The starting design is an antibody Fv set against a phosphopantetheine-binding protein. Everything said here about structure and binding comes from computational prediction, not measurement.

Target sequence: MSLVDEVSALWGEYLDGCEVGADDDFFALGGNSLIGIQIIDRVSQDYGVELSVRAFYLAQTPARVAELIARGRALP

Starting design: VH: QVQLVQSGAEVKKPGSSVKVSCKASGYTFTKYQIHWVRQAPGQGLEWMGWIIPRNGKTQYNEKFKGRVTITADKSTSTAYMELSSLRSEDTAVYYCARGENLSFYWGQGTTVTVSS VL: DIQMTQSPSSLSASVGDRVTITCKASQNIDILLAWYQQKPGKAPKSLISSADILQSGVPSRFSGSGSGTDFTLTISSLQPEDFATYFCQQFALDPVTFGQGTKVEIK

Structure prediction before any mutation:
């Protein structure tokens, strides 16, 4: 399972099991600031990466969030 | 090009209902929420609710106390807003809007006039 | 509910003036704020998303700034077509709420 697929599945957990594609917009599928904070926490727990709120909201899609996670994991 | 085309103006009596349509084109209808927002004459904007066309999930502004019903028909790429038990203060322009890039793309608006 | 308070409610300005409109949220909304322009009889038009991101086709004289609770829309050099009402909108939490609007009038 790719990182993008993992992030998409994670979003689905918080969006009432909605099928989430790699390029689906977080807010377009019912995301909000509360859900966003919960996902940022899960990313910290699951991947050890601390996403800023701004970076998460501007990424908007699982594919872009996965890029942020991969970038954060590649650093020492 | 993205378009949201709304149904025409309505004149209604108090106590009746109105159903406004919003036909979407130029994008994948199921990828974006549709919101409904109204604007009374000379007033600001008031959010009524949203629908996620992909799964039919809705959220409503509590101020309407169950008078609003928002639906979507995926086969026609059309969203609907029905407001029941109309009052004179429901006289407004009603907009549908697509949420995108952390902002709204707006339909042209539908004037609903409620008078006795 | 998150209350959005705009100031001023109206202003008069001349072509070429710098115009500043502020929007204050009753709680932290991070960058989840948009700005719209509305002309009489027309639907709102998106100017700024995410507090400071200029929308496609919007002139560069428009800019947005702020995060958290305090936000600003600036028109660096007012043009005749900019006389309109401007609204802010938060979309951090439901219900989505709007500022009451700022009418920019010709002096």
């Amino acid at each position: 399972m790719s990182l993008v697929d993992e992030v998409s599945a994670l979003w689905g957990e918080y969006l009432d099991g909605c099928e989430v594609g790699a390029d689906d917009d977080f807010f377009a599928l019912g995301g909000n600031s509360l859900i966003g904070i919960q996902i940022i926490d899960r990313v910290s727990q699951d991947y050890g990466v601390e996403l800023s709120v701004r970076a998460f909201y501007l990424a908007q899609t699982p594919a872009r969030v996965a890029e942020l996670i991969a970038r954060g994991r590649a650093l020492p | 090009q993205v378009q949201l085309v709304q149904s025409g103006a309505e004149v209604k009596k108090p106590g009746s209902s109105v159903k406004v349509s919003c036909k979407a084109s130029g994008y994948t209808f199921t990828k974006y929420q549709i919101h409904w927002v109204r604007q009374a004459p000379g007033q600001g904007l008031e959010w009524m609710g949203w629908i996620i066309p992909r799964n039919g999930k809705t959220q409503y502004n509590e101020k309407f106390k169950g008078r609003v019903t928002i639906t979507a028909d995926k086969s026609t790429s059309t969203a609907y807003m029905e407001l029941s038990s109309l009052r004179s203060e429901d006289t407004a322009v009603y907009y549908c809007a697509r949420g995108e890039n952390l902002s709204f793309y707006w339909g042209q608006g539908t004037t609903v006039t409620v008078s006795s | 509910d998150i209350q959005m308070t705009q100031s001023p409610s109206s202003l008069s300005a001349s072509v070429g003036d710098r115009v500043t409109i502020t929007c204050k949220a009753s709680q932290n909304i991070d960058i989840l704020l948009a700005w719209y322009q509305q002309k009489p009889g027309k639907a709102p038009k998106s100017l700024i998303s995410s507090a400071d991101i200029l929308q496609s086709g919007v002139p560069s004289r428009f800019s947005g700034s702020g995060s958290g609770t305090d936000f600003t829309l600036t028109i660096s050099s007012l043009q005749p077509e900019d006389f309109a009402t401007y609204f802010c909108q938060q979309f951090a939490l439901d219900p989505v709420t709007f500022g009451q609007g700022t009418k920019v009038e010709i002096k």

Binder residues carry the label VH or VL and are numbered sequentially along each chain; unlabelled residues belong to the target. VH covers Phe27, Ala28 and Leu29, with salt bridges to Asp16 and Asp24. VL rests on the helical patch of Val53, Arg54, Tyr57 and Leu58 and hydrogen-bonds to Ser33. Each round is compared with the baseline, the best design so far.

Round 1 swaps VH Leu102 to Trp, and the predicted verdict is a gain. The leucine packs only against Phe27. The tryptophan reaches Phe26, Phe27, Asn32 and Tyr57 and hydrogen-bonds to the Tyr57 backbone, so its broad ring probably fills space that leucine leaves open. Nearby, VH Gln33 gains a hydrogen bond and packing with Phe27, and the VH Asn101 backbone bonds to Asp25. The swap is kept.

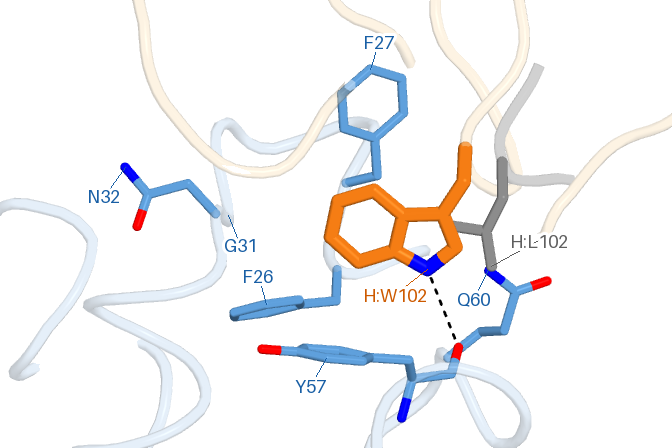
VH Leu102 to Trp among Phe26, Phe27, Asn32 and Tyr57, with the old side chain gray, the new one orange and target residues blue. Each close-up shows one of several predicted models, with close polar atoms joined by dashes; a bond that most other predictions lack is treated as absent in the text.

Round 2 takes VL Asp30 to Pro, a variant expected to bind about as well as the baseline. Both residues lie against Val53 and Tyr57, which suggests that this contact does not depend on a negative charge. The aspartate stays.

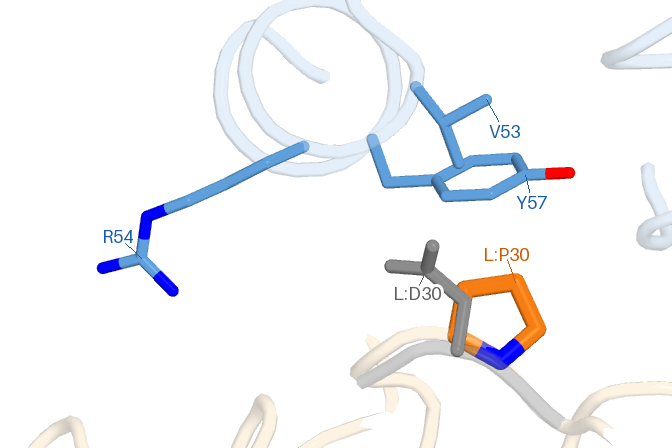
VL Asp30 to Pro beside Val53, Arg54 and Tyr57.

In round 3, modelled binding after VL Ile31 to Val is weaker. Isoleucine spans Arg54, Tyr57 and Leu58, whereas valine, one carbon smaller, only grazes Arg54. That extra reach appears to matter, and a new contact between VH Trp102 and Gly31 does not compensate. The baseline stands.

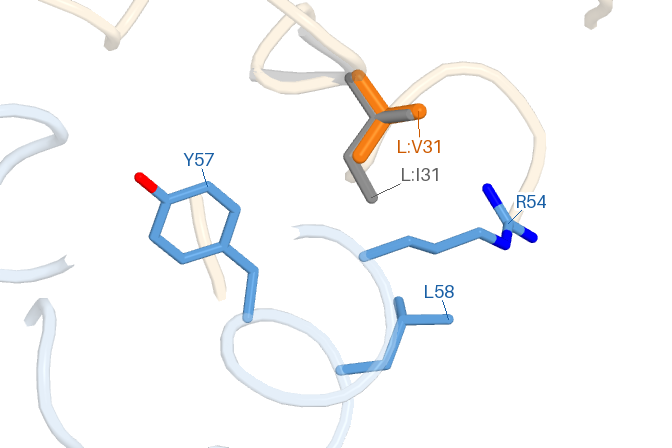
VL Ile31 to Val with Arg54, Tyr57 and Leu58.

For round 4, VL Leu32 to Phe, the interface is predicted to bind far worse. Leucine sits against Ser33 and Tyr57. The variant cannot be placed reliably on the target, so its contacts are unknown; crowding by the larger, rigid ring is only a possibility. The leucine is retained.

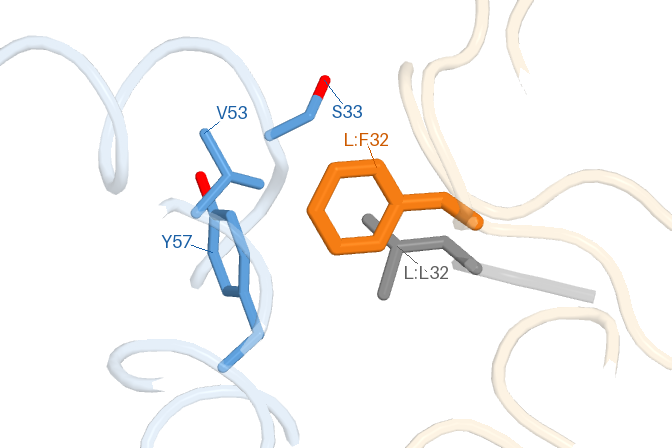
VL Leu32 to Phe near Ser33, Val53 and Tyr57.

Round 5 swaps VL Leu93 to Ile, and the takeaway is that computed binding deteriorates. Leucine brushes Asn32, Ser33 and Leu34, while isoleucine brushes only Ser33. Such faint contacts do little to explain the loss. The swap is dropped.

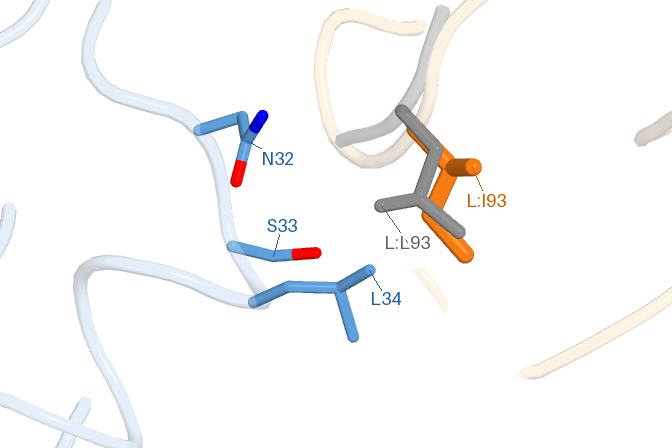
VL Leu93 to Ile alongside Asn32, Ser33 and Leu34.

Round 6 tries VL Phe91 to Leu; binding rises, according to the model. Either side chain packs against Phe27, and the only other change is that VH Gln33 stops doing so. A smaller, more flexible hydrophobic group may fit the target's ring more comfortably, though the contacts do not establish why it helps. This variant becomes the baseline.

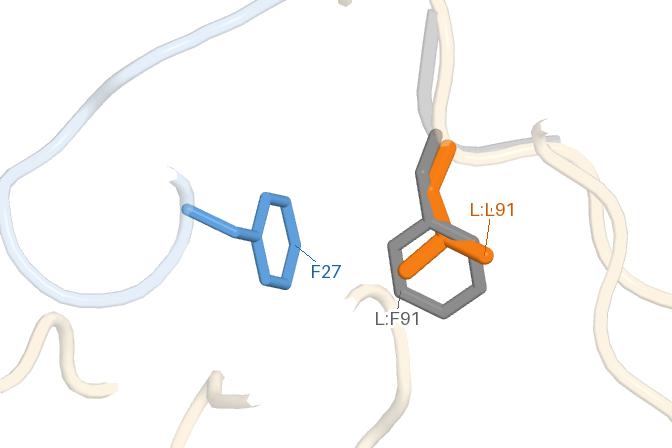
VL Phe91 to Leu next to Phe27.

Round 7 swaps VH Gly99 to Thr, and the predicted verdict is a large loss. Glycine lies just within reach of Phe27 and Ala28. Threonine presses on Phe27, but VH Phe104 loses its own contact with that ring. The added side chain probably intrudes on packing that is already well arranged. The glycine stays.

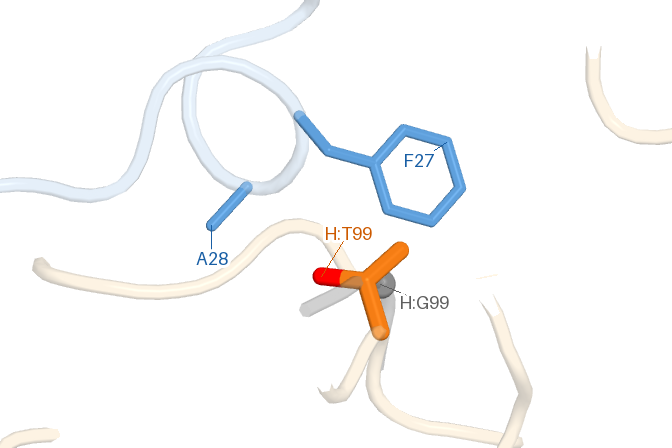
VH Gly99 to Thr beside Phe27 and Ala28.

Round 8 combines VH Asn101 to Tyr with VL Leu93 to Met, and is expected to bind far more weakly than the baseline. Beforehand, VH Asn101 bonds to Asp25 through its backbone and meets Gln60 with both packing and a hydrogen bond, while VL Leu93 skims Asn32, Ser33 and Leu34. The variant yields no trustworthy pose. Tyrosine may be too bulky for the site, but this round cannot separate the two swaps, and the pair is discarded.

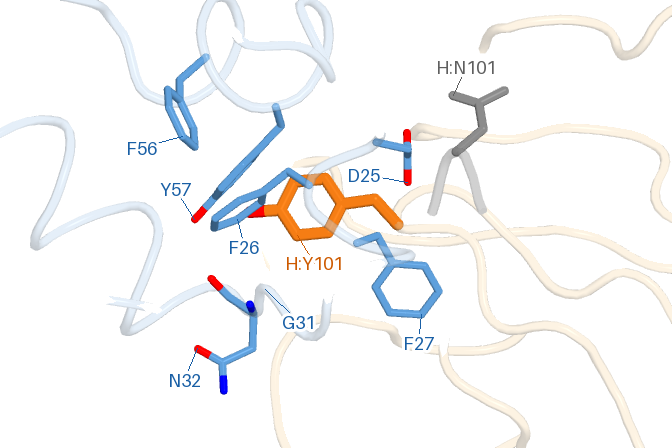
VH Asn101 to Tyr, laid onto the earlier design's pose, with Asp25, Phe26, Phe27 and Tyr57.

In round 9, modelled binding after VH Arg54 to Pro and VL Leu93 to Tyr is weaker. The arginine's light touch on Cys18 and Leu29 gives way to no lasting contact, although VH Lys31 gains a hydrogen bond to the Glu19 backbone. The tyrosine settles more firmly than leucine on Ser33 and Leu34, yet Ser33 loses its packing with VL Leu32 and one hydrogen bond with VL Ala92. Either swap could be responsible, and neither is kept.

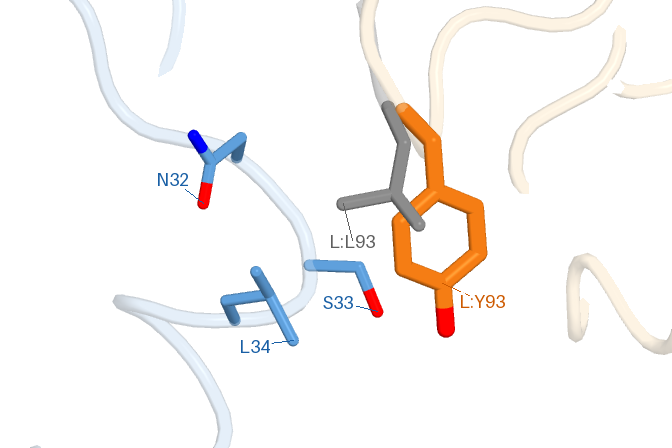
VL Leu93 to Tyr with Asn32, Ser33 and Leu34.

For round 10, VH Asn101 to Thr, the interface is predicted to bind far worse. Threonine keeps the backbone bond to Asp25, adds a second bond to it and packs against Phe27. It still touches Gln60 but no longer hydrogen-bonds to it. Meanwhile VH Trp102 comes away from Phe26, Phe27 and Asn32, so the likely cost is that the branched side chain unsettles its neighbour. The asparagine remains.

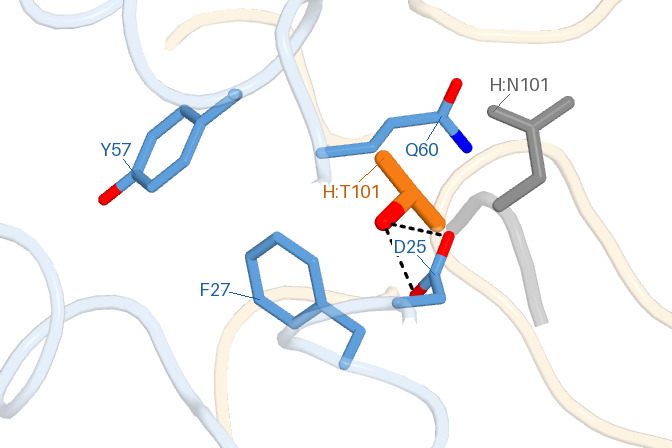
VH Asn101 to Thr among Asp25, Phe27, Tyr57 and Gln60.

Round 11 pairs VH Lys31 to Ala with VH Trp102 to Leu, and the takeaway is that computed binding deteriorates sharply. Alanine grazes Asp24, Ala28 and Leu29 just as lysine does. Leucine keeps only Phe27 of the tryptophan's partners, and both VH Phe104 and VL Leu91 lose hold of that ring. Read with round 1, this points to the missing tryptophan, though the alanine may contribute. The baseline is unchanged.

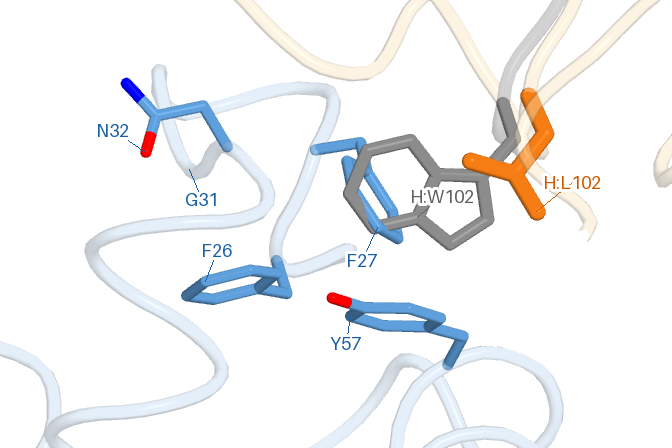
VH Trp102 to Leu with Phe26, Phe27, Gly31, Asn32 and Tyr57.

Round 12 tries VL Ser50 to Lys together with VL Leu93 to Met; binding rises in the model. Serine hardly reaches Leu58, whereas lysine lays its long chain along Tyr57 and Leu58 and hydrogen-bonds to Gln60 and the Tyr57 backbone. Methionine gives up the leucine's faint contacts and makes no steady ones. Elsewhere VH Ile52 picks up Gly30, while VH Trp102 loses its bond to Tyr57, VL Leu32 leaves Ser33, and VL Ala92 loses its bond to the Ser33 backbone. The contacts suggest that lysine drives the gain, but no variant isolates it. Both swaps are carried forward.

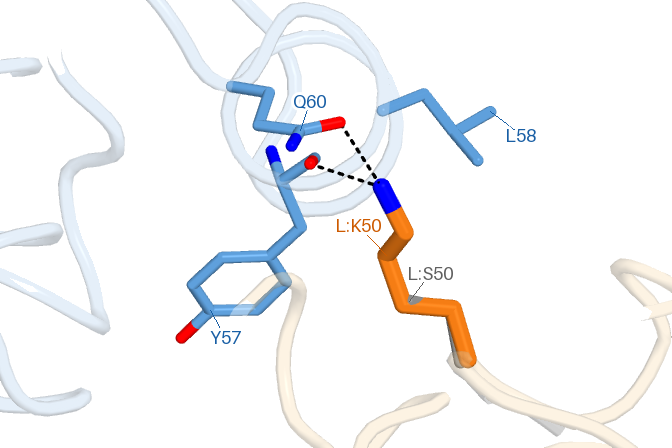
VL Ser50 to Lys beside Tyr57, Leu58 and Gln60.

Round 13 swaps VH Gln33 to Tyr, and the predicted verdict is a large loss. The main-chain bond with Ala28 survives, but the glutamine's packing on Ala28 and its hydrogen bond to the Phe27 backbone disappear. The ring lies on Leu29 and Gly30 instead, and VH Ile52 loses Gly30. A slim polar side chain seems better matched to this exposed backbone. The glutamine stays.

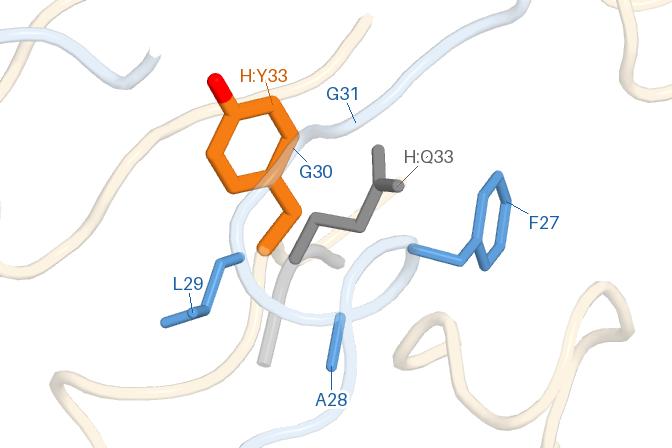
VH Gln33 to Tyr along Phe27, Ala28, Leu29 and Gly30.

Round 14 takes VH Arg54 to Lys, a variant expected to bind more weakly than the baseline. In the current baseline, arginine rests on Cys18 and hydrogen-bonds to the backbones of Leu15 and Leu29. Lysine bonds only to the Glu19 backbone. VH Ile52 shifts from Gly30 to Leu29, VH Lys57 packs against Asp16 and VL Ala92 regains its Ser33 backbone bond, but VH Gln33 loses its bond to Phe27. Since the charge is conserved, arginine's forked head, able to bridge separate carbonyls, probably makes the difference. The swap is dropped.

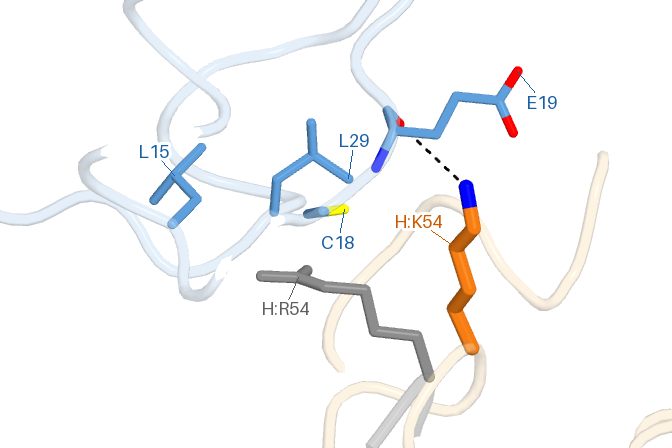
VH Arg54 to Lys with Leu15, Cys18, Glu19 and Leu29.

In round 15, modelled binding after VH Trp102 to Ala and VL Leu32 to Val is far weaker. The tryptophan covers Phe26, Phe27, Asn32 and Tyr57, and the leucine also leans on Tyr57. With both shortened, no dependable pose emerges. Lost central packing is a plausible cause, though each swap's share is unknown. Neither is kept.

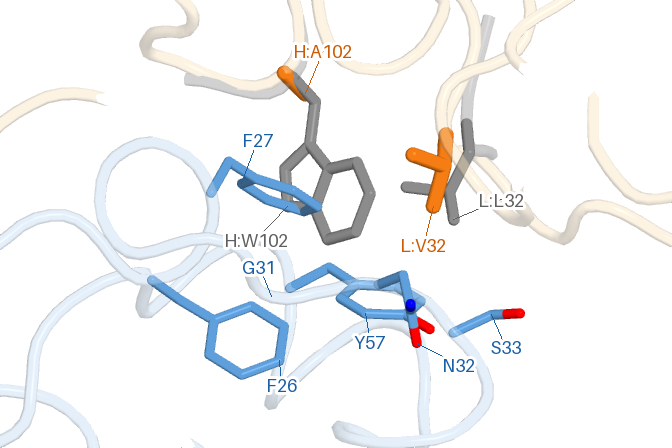
VH Trp102 to Ala and VL Leu32 to Val around Phe26, Phe27, Asn32, Ser33 and Tyr57.

The best design overall is the one from round 12, carrying VH Leu102 to Trp, VL Phe91 to Leu, VL Ser50 to Lys and VL Leu93 to Met. It is predicted to bind far better than the start, and its interface is modelled with confidence.

Final design: VH: QVQLVQSGAEVKKPGSSVKVSCKASGYTFTKYQIHWVRQAPGQGLEWMGWIIPRNGKTQYNEKFKGRVTITADKSTSTAYMELSSLRSEDTAVYYCARGENWSFYWGQGTTVTVSS VL: DIQMTQSPSSLSASVGDRVTITCKASQNIDILLAWYQQKPGKAPKSLISKADILQSGVPSRFSGSGSGTDFTLTISSLQPEDFATYFCQQLAMDPVTFGQGTKVEIK

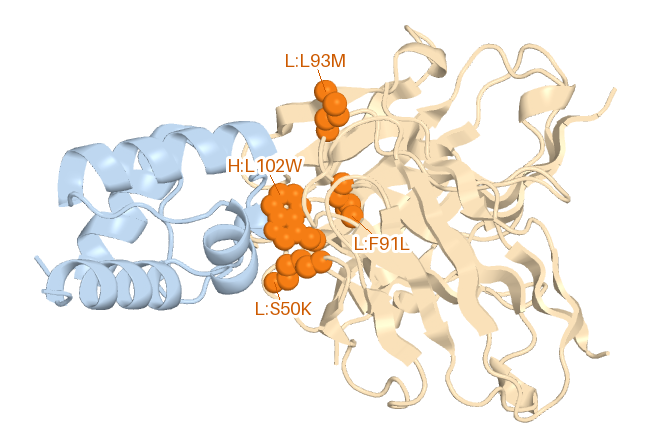
The whole final complex, with the target pale blue, the binder pale orange and side chains that differ from the start as orange spheres.

The predictions favor a binder built around Phe27 and Tyr57. A large aromatic at VH 102 spans both, supported around Phe27 by VH Phe104 and a medium-sized aliphatic at VL 91. On the helical patch they favor isoleucine at VL 31 and leucine at VL 32, and probably a long hydrogen-bond donor such as lysine at VL 50.

Around that core, the favored polar residues are VH Gln33 and VH Arg54, both bonding to target backbone, and VH Asn101 beside Asp25 and Gln60. Salt bridges join VH Lys31 to Asp24, VH Lys57 to Asp16 and VL Asp52 to the target's Arg54, although no round isolates their value. VL 30 tolerates proline, VL 93 makes no steady contact in the best design, and VH Glu100 sits close to the like-charged Asp25, an untested possible weakness. The predictions argue against adding bulk at VH 33, VH 99 or VL 32, putting threonine at VH 101, trading VH Arg54 for lysine, or shrinking VH Trp102 or VL Ile31.